Q: The target is the insertion element IS150 protein InsJ-like helix-turn-helix domain-containing protein from Bacillota.

Target sequence: MDIGRTTTFDERVSVVEDCIANDHNYAVMAKKHKVSYQQVYTWVKKYEKNGVEALKDHRGRTKPVEEMSELEKLRYENRMLKAEKLQQQMEIDFLKKSKR

Starting nanobody, numbered sequentially: QVQLQESGGGLVQAGGSLRLSCAASGRITSNYVIGWFRQAPGKEREFVAAVRWSSGTTYNADSVKGRFTISRDNAKNTVSLQMNSLKPEDTAVYYCAASLVLSESESFYLYWGQGTQVTVSS

Here is the predicted structure of the unmutated complex.
């Protein structure tokens, strides 16, 4: 069963790696890796905020994608934009620190 | 998946130079940061330098700025750390690491090498 399925730590790392390499395309990654949109989104968000250790907890399972309302999808897409902005800001902050 | 292997460590006199190399097996995508950390005996692992694969932009810890230069070779999937004007306090095990996030914090680094010993004698 692909939706809401249990995953291993190594799988979650692979999904995050693949998702970030593909411009944070959560929907495509969810289909490719046969996991929910929310799982991909949550794992990427956790990694970008707290690092690799955040992925050892596989409790990021959520509702199957086909059960999500349009409002829930919009909320998660908004979080995607916020996560992307956060990563860009972290990189900018690191660059400013390195220039000093 | 990425696997990392360091080489080039050894014994060198203070004021000397060494060049460390990190060979990556697997595909390094444009979003990777490859970095070097070091751990001296009895101390926590600390950030040394990193390079963003896509841009070639480099970052150095303040303690090595001006002395160490990190560089990459896309064709060989390698990253090098040129260490000049070495001091006894540079003595440590040096680790190559890979991350999808640019950070001095080791917690973001997904893949790690085995380490190579650098010893700087006074």
């Amino acid at each position: 069963m692909d939706i809401g399925r249990t995953t291993t730590f190594d799988e979650r790392v692979s999904v995050v790696e693949d998702c970030i390499a593909n411009d944070h395309n959560y929907a495509v990654m969810a289909k490719k890796h046969k996991v929910s949109y929310q799982q991909v989104y949550t794992w990427v968000k956790k990694y970008e905020k707290n690092g690799v250790e955040a992925l050892k907890d596989h409790r990021g399972r959520t509702k199957p994608v086909e059960e999500m309302s349009e409002l829930e999808k919009l909320r998660y897409e908004n979080r995607m934009l916020k996560a992307e902005k956060l990563q860009q800001q972290m990189e900018i902050d690191f660059l400013k620190k390195s220039k000093r | 998946q990425v696997q990392l292997q360091e080489s080039g460590g050894g014994l060198v006199q203070a004021g000397g130079s060494l060049r460390l190399s990190c060979a990556a097996s697997g595909r390094i995508t444009s979003n990777y940061v490859i970095g070097w950390f070091r751990q001296a005996p009895g101390k926590e692992r600390e950030f040394v330098a990193a390079v963003r694969w896509s841009s070639g932009t480099t970052y150095n810890a303040d303690s090595v700025k001006g002395r160490f230069t990190i560089s990459r070779d896309n064709a060989k999937n390698t990253v090098s750390l040129q260490m000049n004007s070495l001091k006894p306090e540079d003595t440590a095990v040096y680790y190559c690491a890979a991350s999808l996030v640019l950070s001095e914090s080791e917690s973001f680094y997904l893949y790690w090498g085995q380490g190579t010993q650098v010893t700087v004698s006074s």

A: Every structure and outcome here is a computed prediction, not a laboratory measurement.

Q: The first candidate changes binder leucine 110 to isoleucine, in CDR3. The leucine touches target Tyr47 and Val52. Is this a downgrade from the starting template?

A: No, a predicted upgrade, and it becomes the template. Ile110 keeps both contacts and adds target Val13, so its branching may fit this hydrophobic patch better.

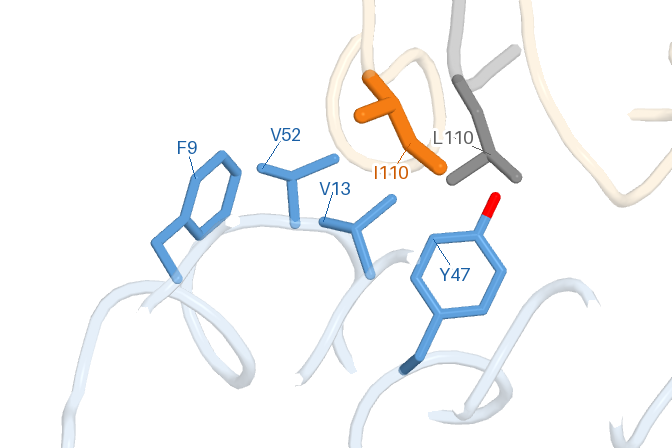
Leucine 110 to isoleucine, with the old side chain gray, the new one orange, and target Val13, Tyr47 and Val52 blue. The close-ups each come from a single predicted structure, whose polar contacts are dashed; the text counts only contacts that most of the models share.

Q: Binder Asn31 in CDR1 touches target Ala21, while Leu100 in CDR3 meets target Val16, Glu17, Ile20 and Tyr47. Does asparagine 31 to phenylalanine with leucine 100 to isoleucine make a poorer binder?

A: Yes, a poorer one in the prediction. No reliable pose emerges, and neither substitution can be blamed alone.

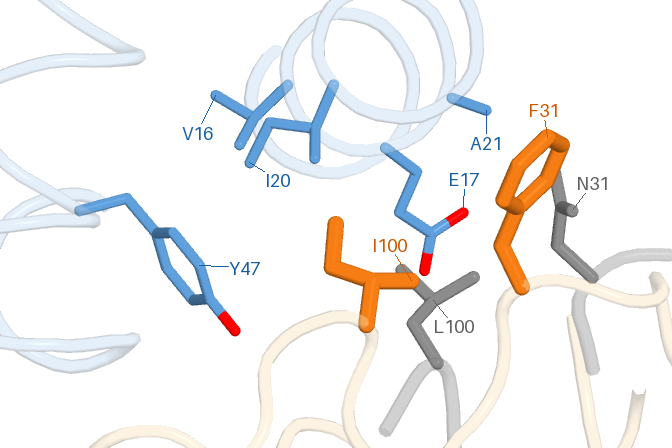
Asparagine 31 to phenylalanine and leucine 100 to isoleucine, near target Ile20, Ala21 and Tyr47.

Q: In CDR3, Phe108 lies against target Glu48 through Gly51, and its backbone hydrogen-bonds to target Tyr47. Is complex formation favoured or disfavoured by phenylalanine 108 to leucine?

A: Strongly disfavoured, as modelled. The nanobody cannot be placed with confidence; perhaps leucine fits poorly where the flat ring lies.

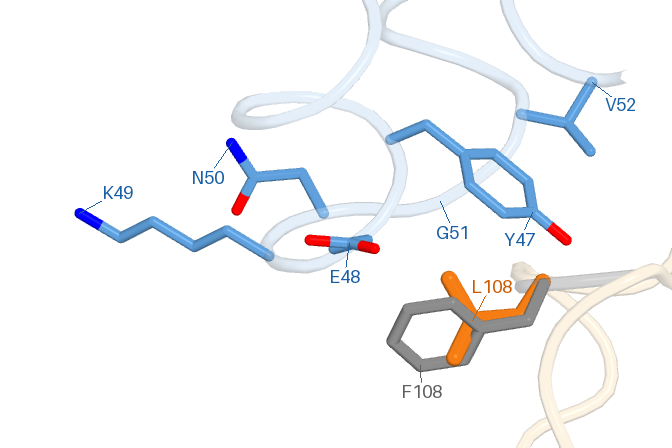
Phenylalanine 108 to leucine, beside target Tyr47 through Val52.

Q: Binder Ser107 shares a backbone hydrogen bond with target Val52. How does serine 107 to lysine rank against the template?

A: Above it in predicted binding, so it is carried forward. Lys107 keeps the bond and adds contact with target Asn50, probably through its longer reach.

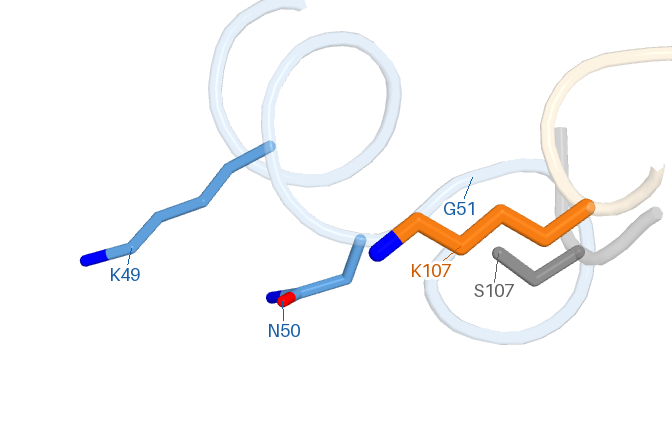
Serine 107 to lysine, with target Lys49, Asn50 and Gly51.

Q: Binder Asn31 now touches target Ile20 and bonds to its backbone, while binder Leu100 keeps its earlier partners. Is asparagine 31 to serine with leucine 100 to methionine a downgrade?

A: No, a computed upgrade, and both enter the template. Ser31 only grazes target Ile20 and Ala21. Met100 loses target Val16 but retains Glu17, Ile20 and Tyr47. Its flexibility may help, though the two effects cannot be separated here.

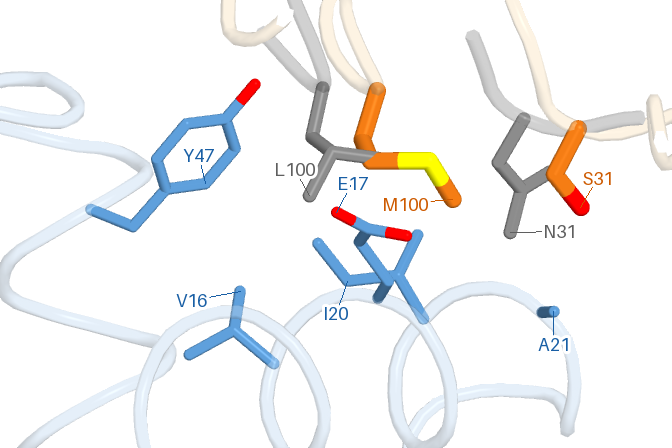
Asparagine 31 to serine and leucine 100 to methionine, near target Glu17, Ile20 and Tyr47.

Q: In CDR3, Ser103 brushes target Phe94, and Phe108 covers target Tyr47, Glu48, Lys49 and Gly51. Does serine 103 to tyrosine with phenylalanine 108 to leucine make a poorer binder?

A: Yes, a far poorer predicted binder, with no dependable placement. Leu108 could suffice to explain this, given its earlier effect alone.

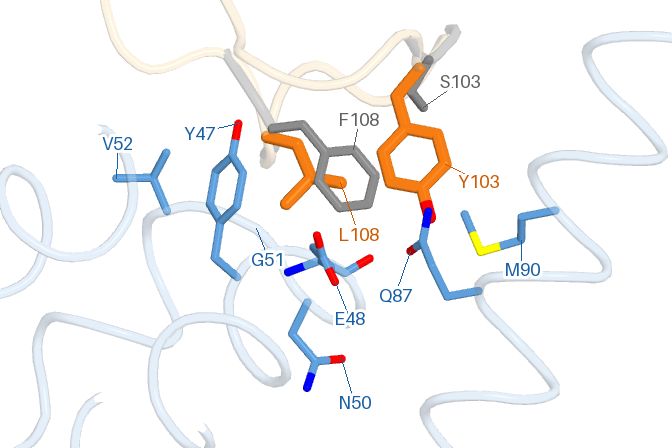
Serine 103 to tyrosine and phenylalanine 108 to leucine, with target Tyr47, Glu48, Gln87 and Met90.

Q: In CDR2, Trp53 has no consistent target contact, and Tyr59 touches target Phe94 and Ser98. Does tryptophan 53 to leucine with tyrosine 59 to aspartate favour or disfavour the complex?

A: It is predicted to favour it, and both are kept. Neither new residue steadily touches the target. Binder Leu102 leaves target Phe94, while binder Tyr32 and Met100 gain packing against target Glu17 and Ala21, respectively. The benefit may be indirect.

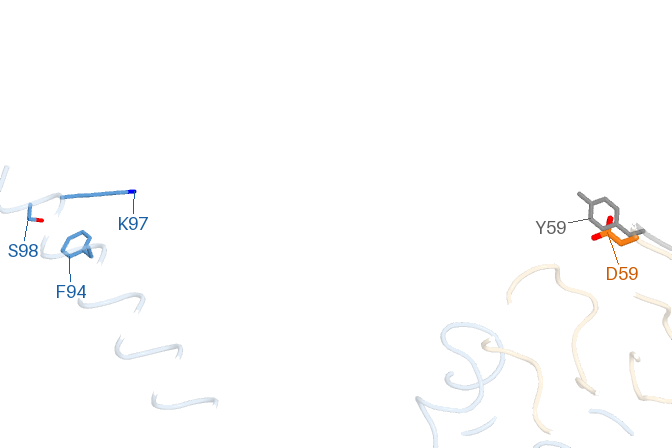
Tyrosine 59 to aspartate, with target Phe94, Lys97 and Ser98.

Q: Binder Ser99 hydrogen-bonds to target Tyr47, which binder Phe108 also contacts. Where does serine 99 to threonine with phenylalanine 108 to valine rank?

A: Far below the template in computed binding. The pose is uncertain; losing the ring is a plausible cause, but threonine may contribute.

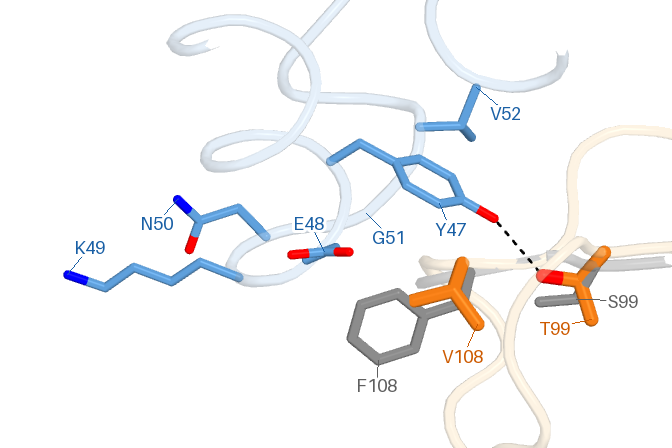
Serine 99 to threonine and phenylalanine 108 to valine, beside target Tyr47 through Val52.

Q: Binder Ile110 sits among target Val13, Glu17, Tyr47 and Val52. Is isoleucine 110 to phenylalanine a downgrade?

A: Yes, a predicted downgrade. Phe110 keeps those partners, but binder Ser99 and Val101 lose their contacts with target Tyr47. The bulkier ring may displace the loop.

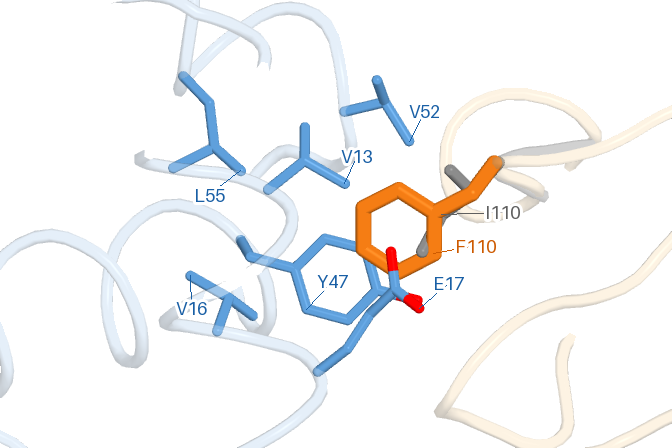
Isoleucine 110 to phenylalanine, among target Val13, Glu17, Tyr47 and Val52.

Q: Binder Met100 touches target Glu17, Ile20, Ala21 and Tyr47, its backbone bonding to that tyrosine. Does methionine 100 to isoleucine give a poorer binder?

A: Yes, as modelled. Ile100 touches only target Ile20 and Tyr47 and loses the hydrogen bond. Branching close to the backbone may be awkward here.

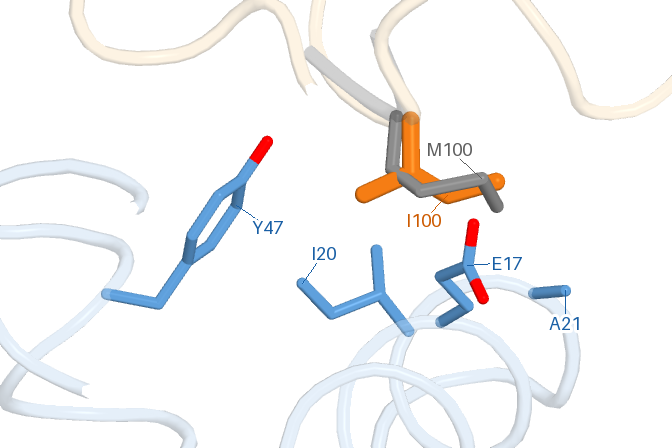
Methionine 100 to isoleucine, with target Glu17, Ile20, Ala21 and Tyr47.

Q: Against that same patch, is complex formation favoured or disfavoured by methionine 100 to tyrosine?

A: Heavily disfavoured in the prediction, which settles on no trustworthy arrangement. A rigid ring may be too large for the site.

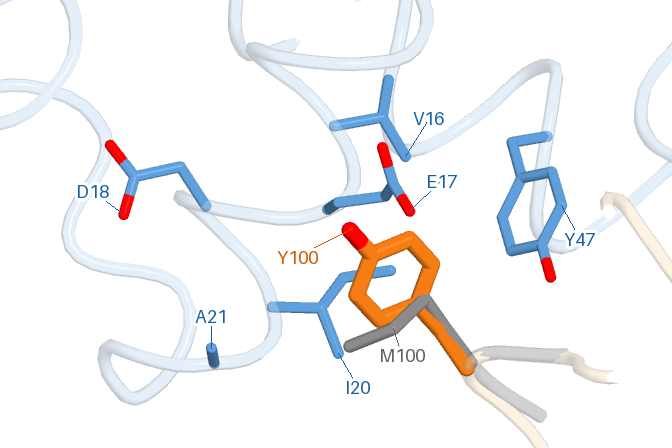
Methionine 100 to tyrosine, near target Glu17, Ile20 and Tyr47.

Q: Binder Val101, like Met100, rests on target Tyr47. How does methionine 100 to leucine with valine 101 to isoleucine rank?

A: Below the template in predicted binding. Leu100 trades target Ile20 and Ala21 for Val16, and Ile101 adds target Glu48. The pose shifts and binder positions 31, 107 and 110 lose contacts, which may outweigh the gains.

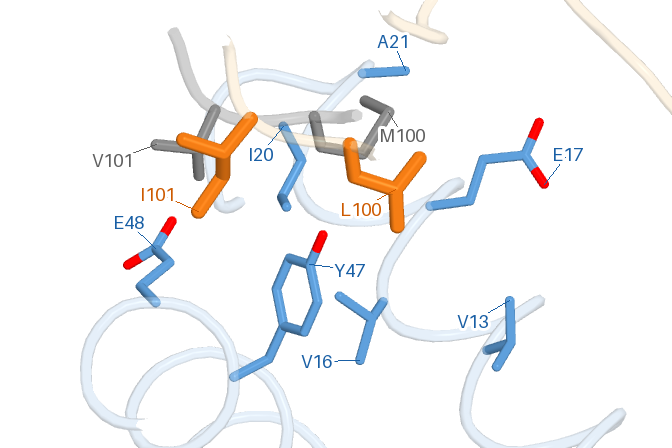
Methionine 100 to leucine and valine 101 to isoleucine, with target Val16, Ile20, Tyr47 and Glu48.

Q: Binder Phe108 still covers the target's helix end, from Tyr47 to Lys49, and Gly51 beyond. Is phenylalanine 108 to serine a downgrade?

A: Yes, a computed downgrade. Ser108 keeps only the backbone bond, and binder Lys107 loses target Asn50 and Gly51. Serine is probably too small to cover this surface.

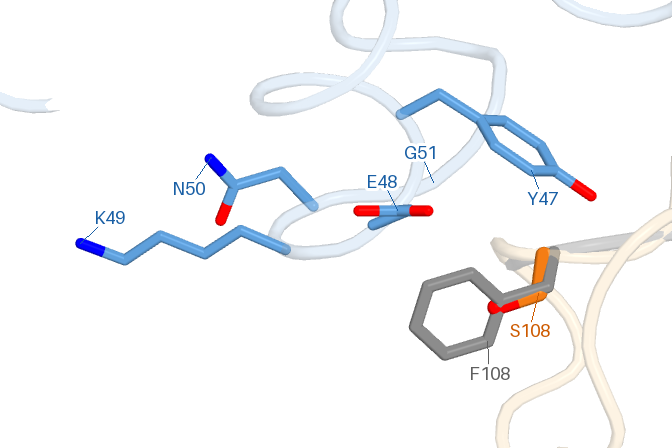
Phenylalanine 108 to serine, beside target Tyr47 through Gly51.

Q: In CDR1, Tyr32 touches and hydrogen-bonds to target Glu17. Does tyrosine 32 to isoleucine, with phenylalanine 108 to leucine at the helix end, make a poorer binder?

A: Yes, much poorer by prediction, and its position is unresolved. Isoleucine cannot make that side-chain bond, but Leu108 obscures any separate cost.

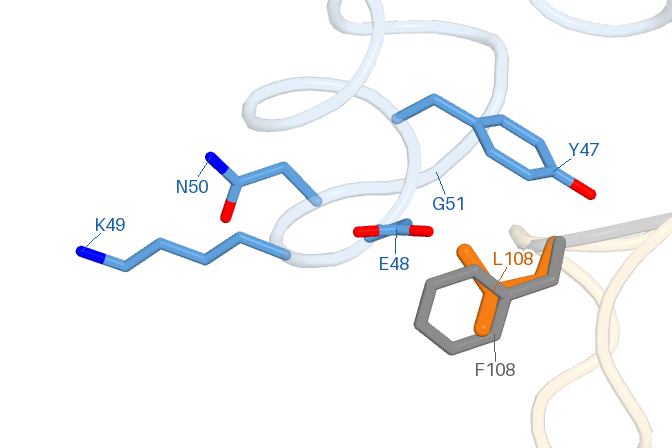
Phenylalanine 108 to leucine, with target Tyr47 through Gly51.

Q: Binder Met100 lies against target Glu17 and Ile20. Does methionine 100 to lysine favour or disfavour the complex?

A: It is predicted to disfavour it greatly. No convincing pose appears; burying a charge beside hydrophobic residues may cost more than the glutamate repays.

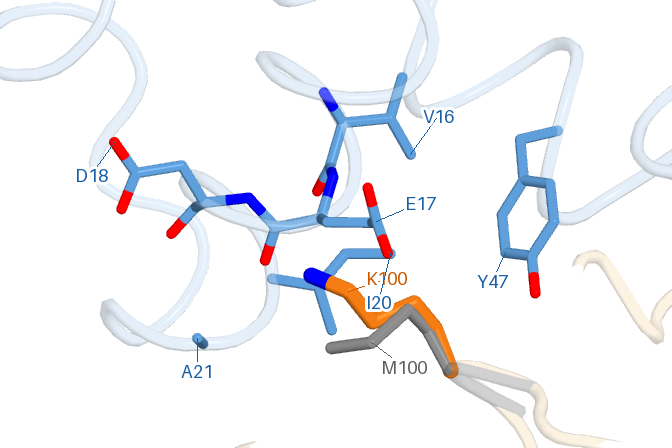
Methionine 100 to lysine, near target Glu17, Asp18 and Ile20.

Q: Binder Tyr109 skims target Val52, while binder Phe108 rests on target Tyr47. Where does phenylalanine 108 to leucine with tyrosine 109 to arginine rank?

A: Far below the template, as computed. With no reliable structure and Leu108 present, arginine's own effect is unknown.

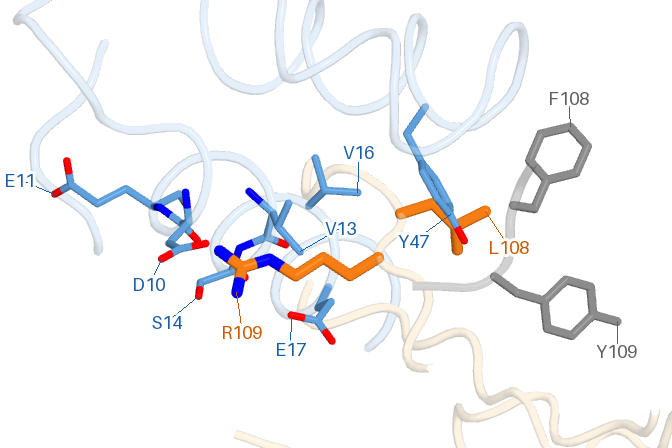
Phenylalanine 108 to leucine and tyrosine 109 to arginine, with target Val13, Glu17 and Tyr47.

Q: Binder Tyr32 and Ser99 hydrogen-bond to target Glu17 and Tyr47, respectively. Is tyrosine 32 to phenylalanine with serine 99 to tyrosine a downgrade?

A: Yes, a large predicted downgrade, with an uncertain pose. Removing a hydroxyl at 32 and adding bulk at 99 could break both bonds.

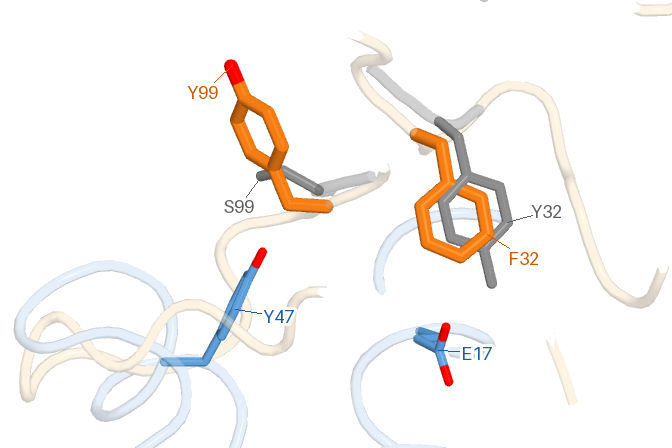
Tyrosine 32 to phenylalanine and serine 99 to tyrosine, with target Glu17 and Tyr47.

Q: Binder Ser31 touches target Ala21, and binder Phe108 covers the helix end. Does serine 31 to asparagine with phenylalanine 108 to tryptophan give a poorer binder?

A: Yes, a poorer modelled binder. Asn31 keeps its partner, and Trp108 adds target Asn50 and bonds to the backbone of target Tyr47 and Glu48. However, binder Lys107 loses target Asn50 and Gly51, perhaps crowded out by the larger ring.

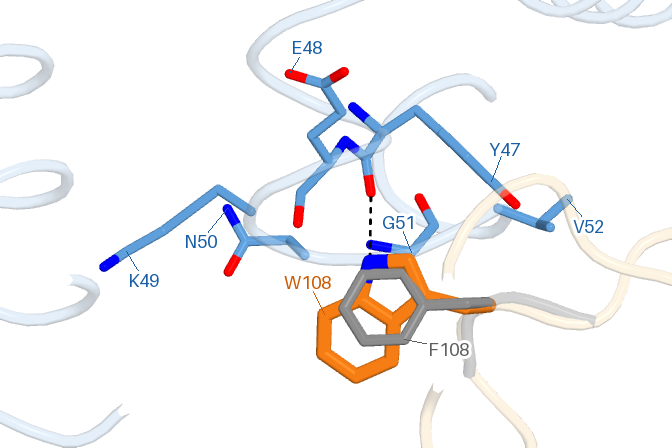
Phenylalanine 108 to tryptophan, beside target Tyr47 through Val52.

Q: At that contact with target Ala21, is complex formation favoured or disfavoured by serine 31 to leucine?

A: Disfavoured, in the prediction. Leu31 still touches target Ala21, so the contacts leave this unexplained.

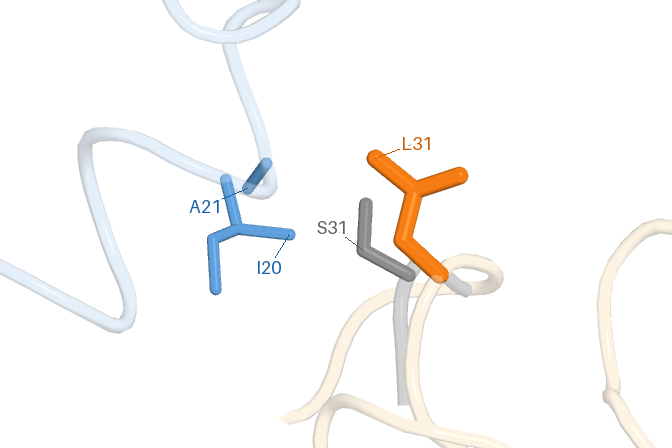
Serine 31 to leucine, with target Ile20 and Ala21.

Q: Which design is best overall?

A: The template carrying Ser31, Leu53, Asp59, Met100, Lys107 and Ile110. It is predicted to bind far better than the start, with a confidently modelled interface.

Final sequence: QVQLQESGGGLVQAGGSLRLSCAASGRITSSYVIGWFRQAPGKEREFVAAVRLSSGTTDNADSVKGRFTISRDNAKNTVSLQMNSLKPEDTAVYYCAASMVLSESEKFYIYWGQGTQVTVSS

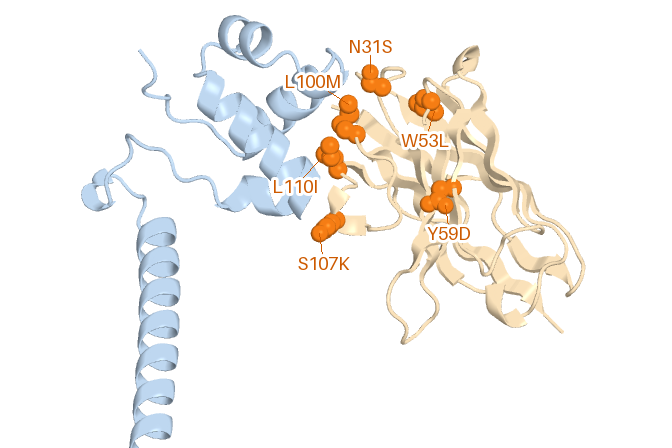
The final complex, with the target pale blue, the binder pale orange and the changed side chains as orange spheres.

Q: What does this target want from a binder?

A: The predictions favour an interface centred on target Glu17 and Tyr47. Binder Tyr32 and Tyr111 hydrogen-bond to the glutamate, while binder Ser99 and the backbone at 100 and 108 bond to the tyrosine. Around these, they favour flexible, hydrophobic methionine at binder position 100, a long lysine at 107, a phenyl ring at 108, compact isoleucine at 110 and a small serine at 31. Leu53 and Asp59 are favoured as a pair, without steady target contact.

They disfavour giving up Phe108, especially for leucine, and placing isoleucine, tyrosine or lysine at 100. Extra bulk at 31 or 110 also fares worse, even when that residue keeps its contacts.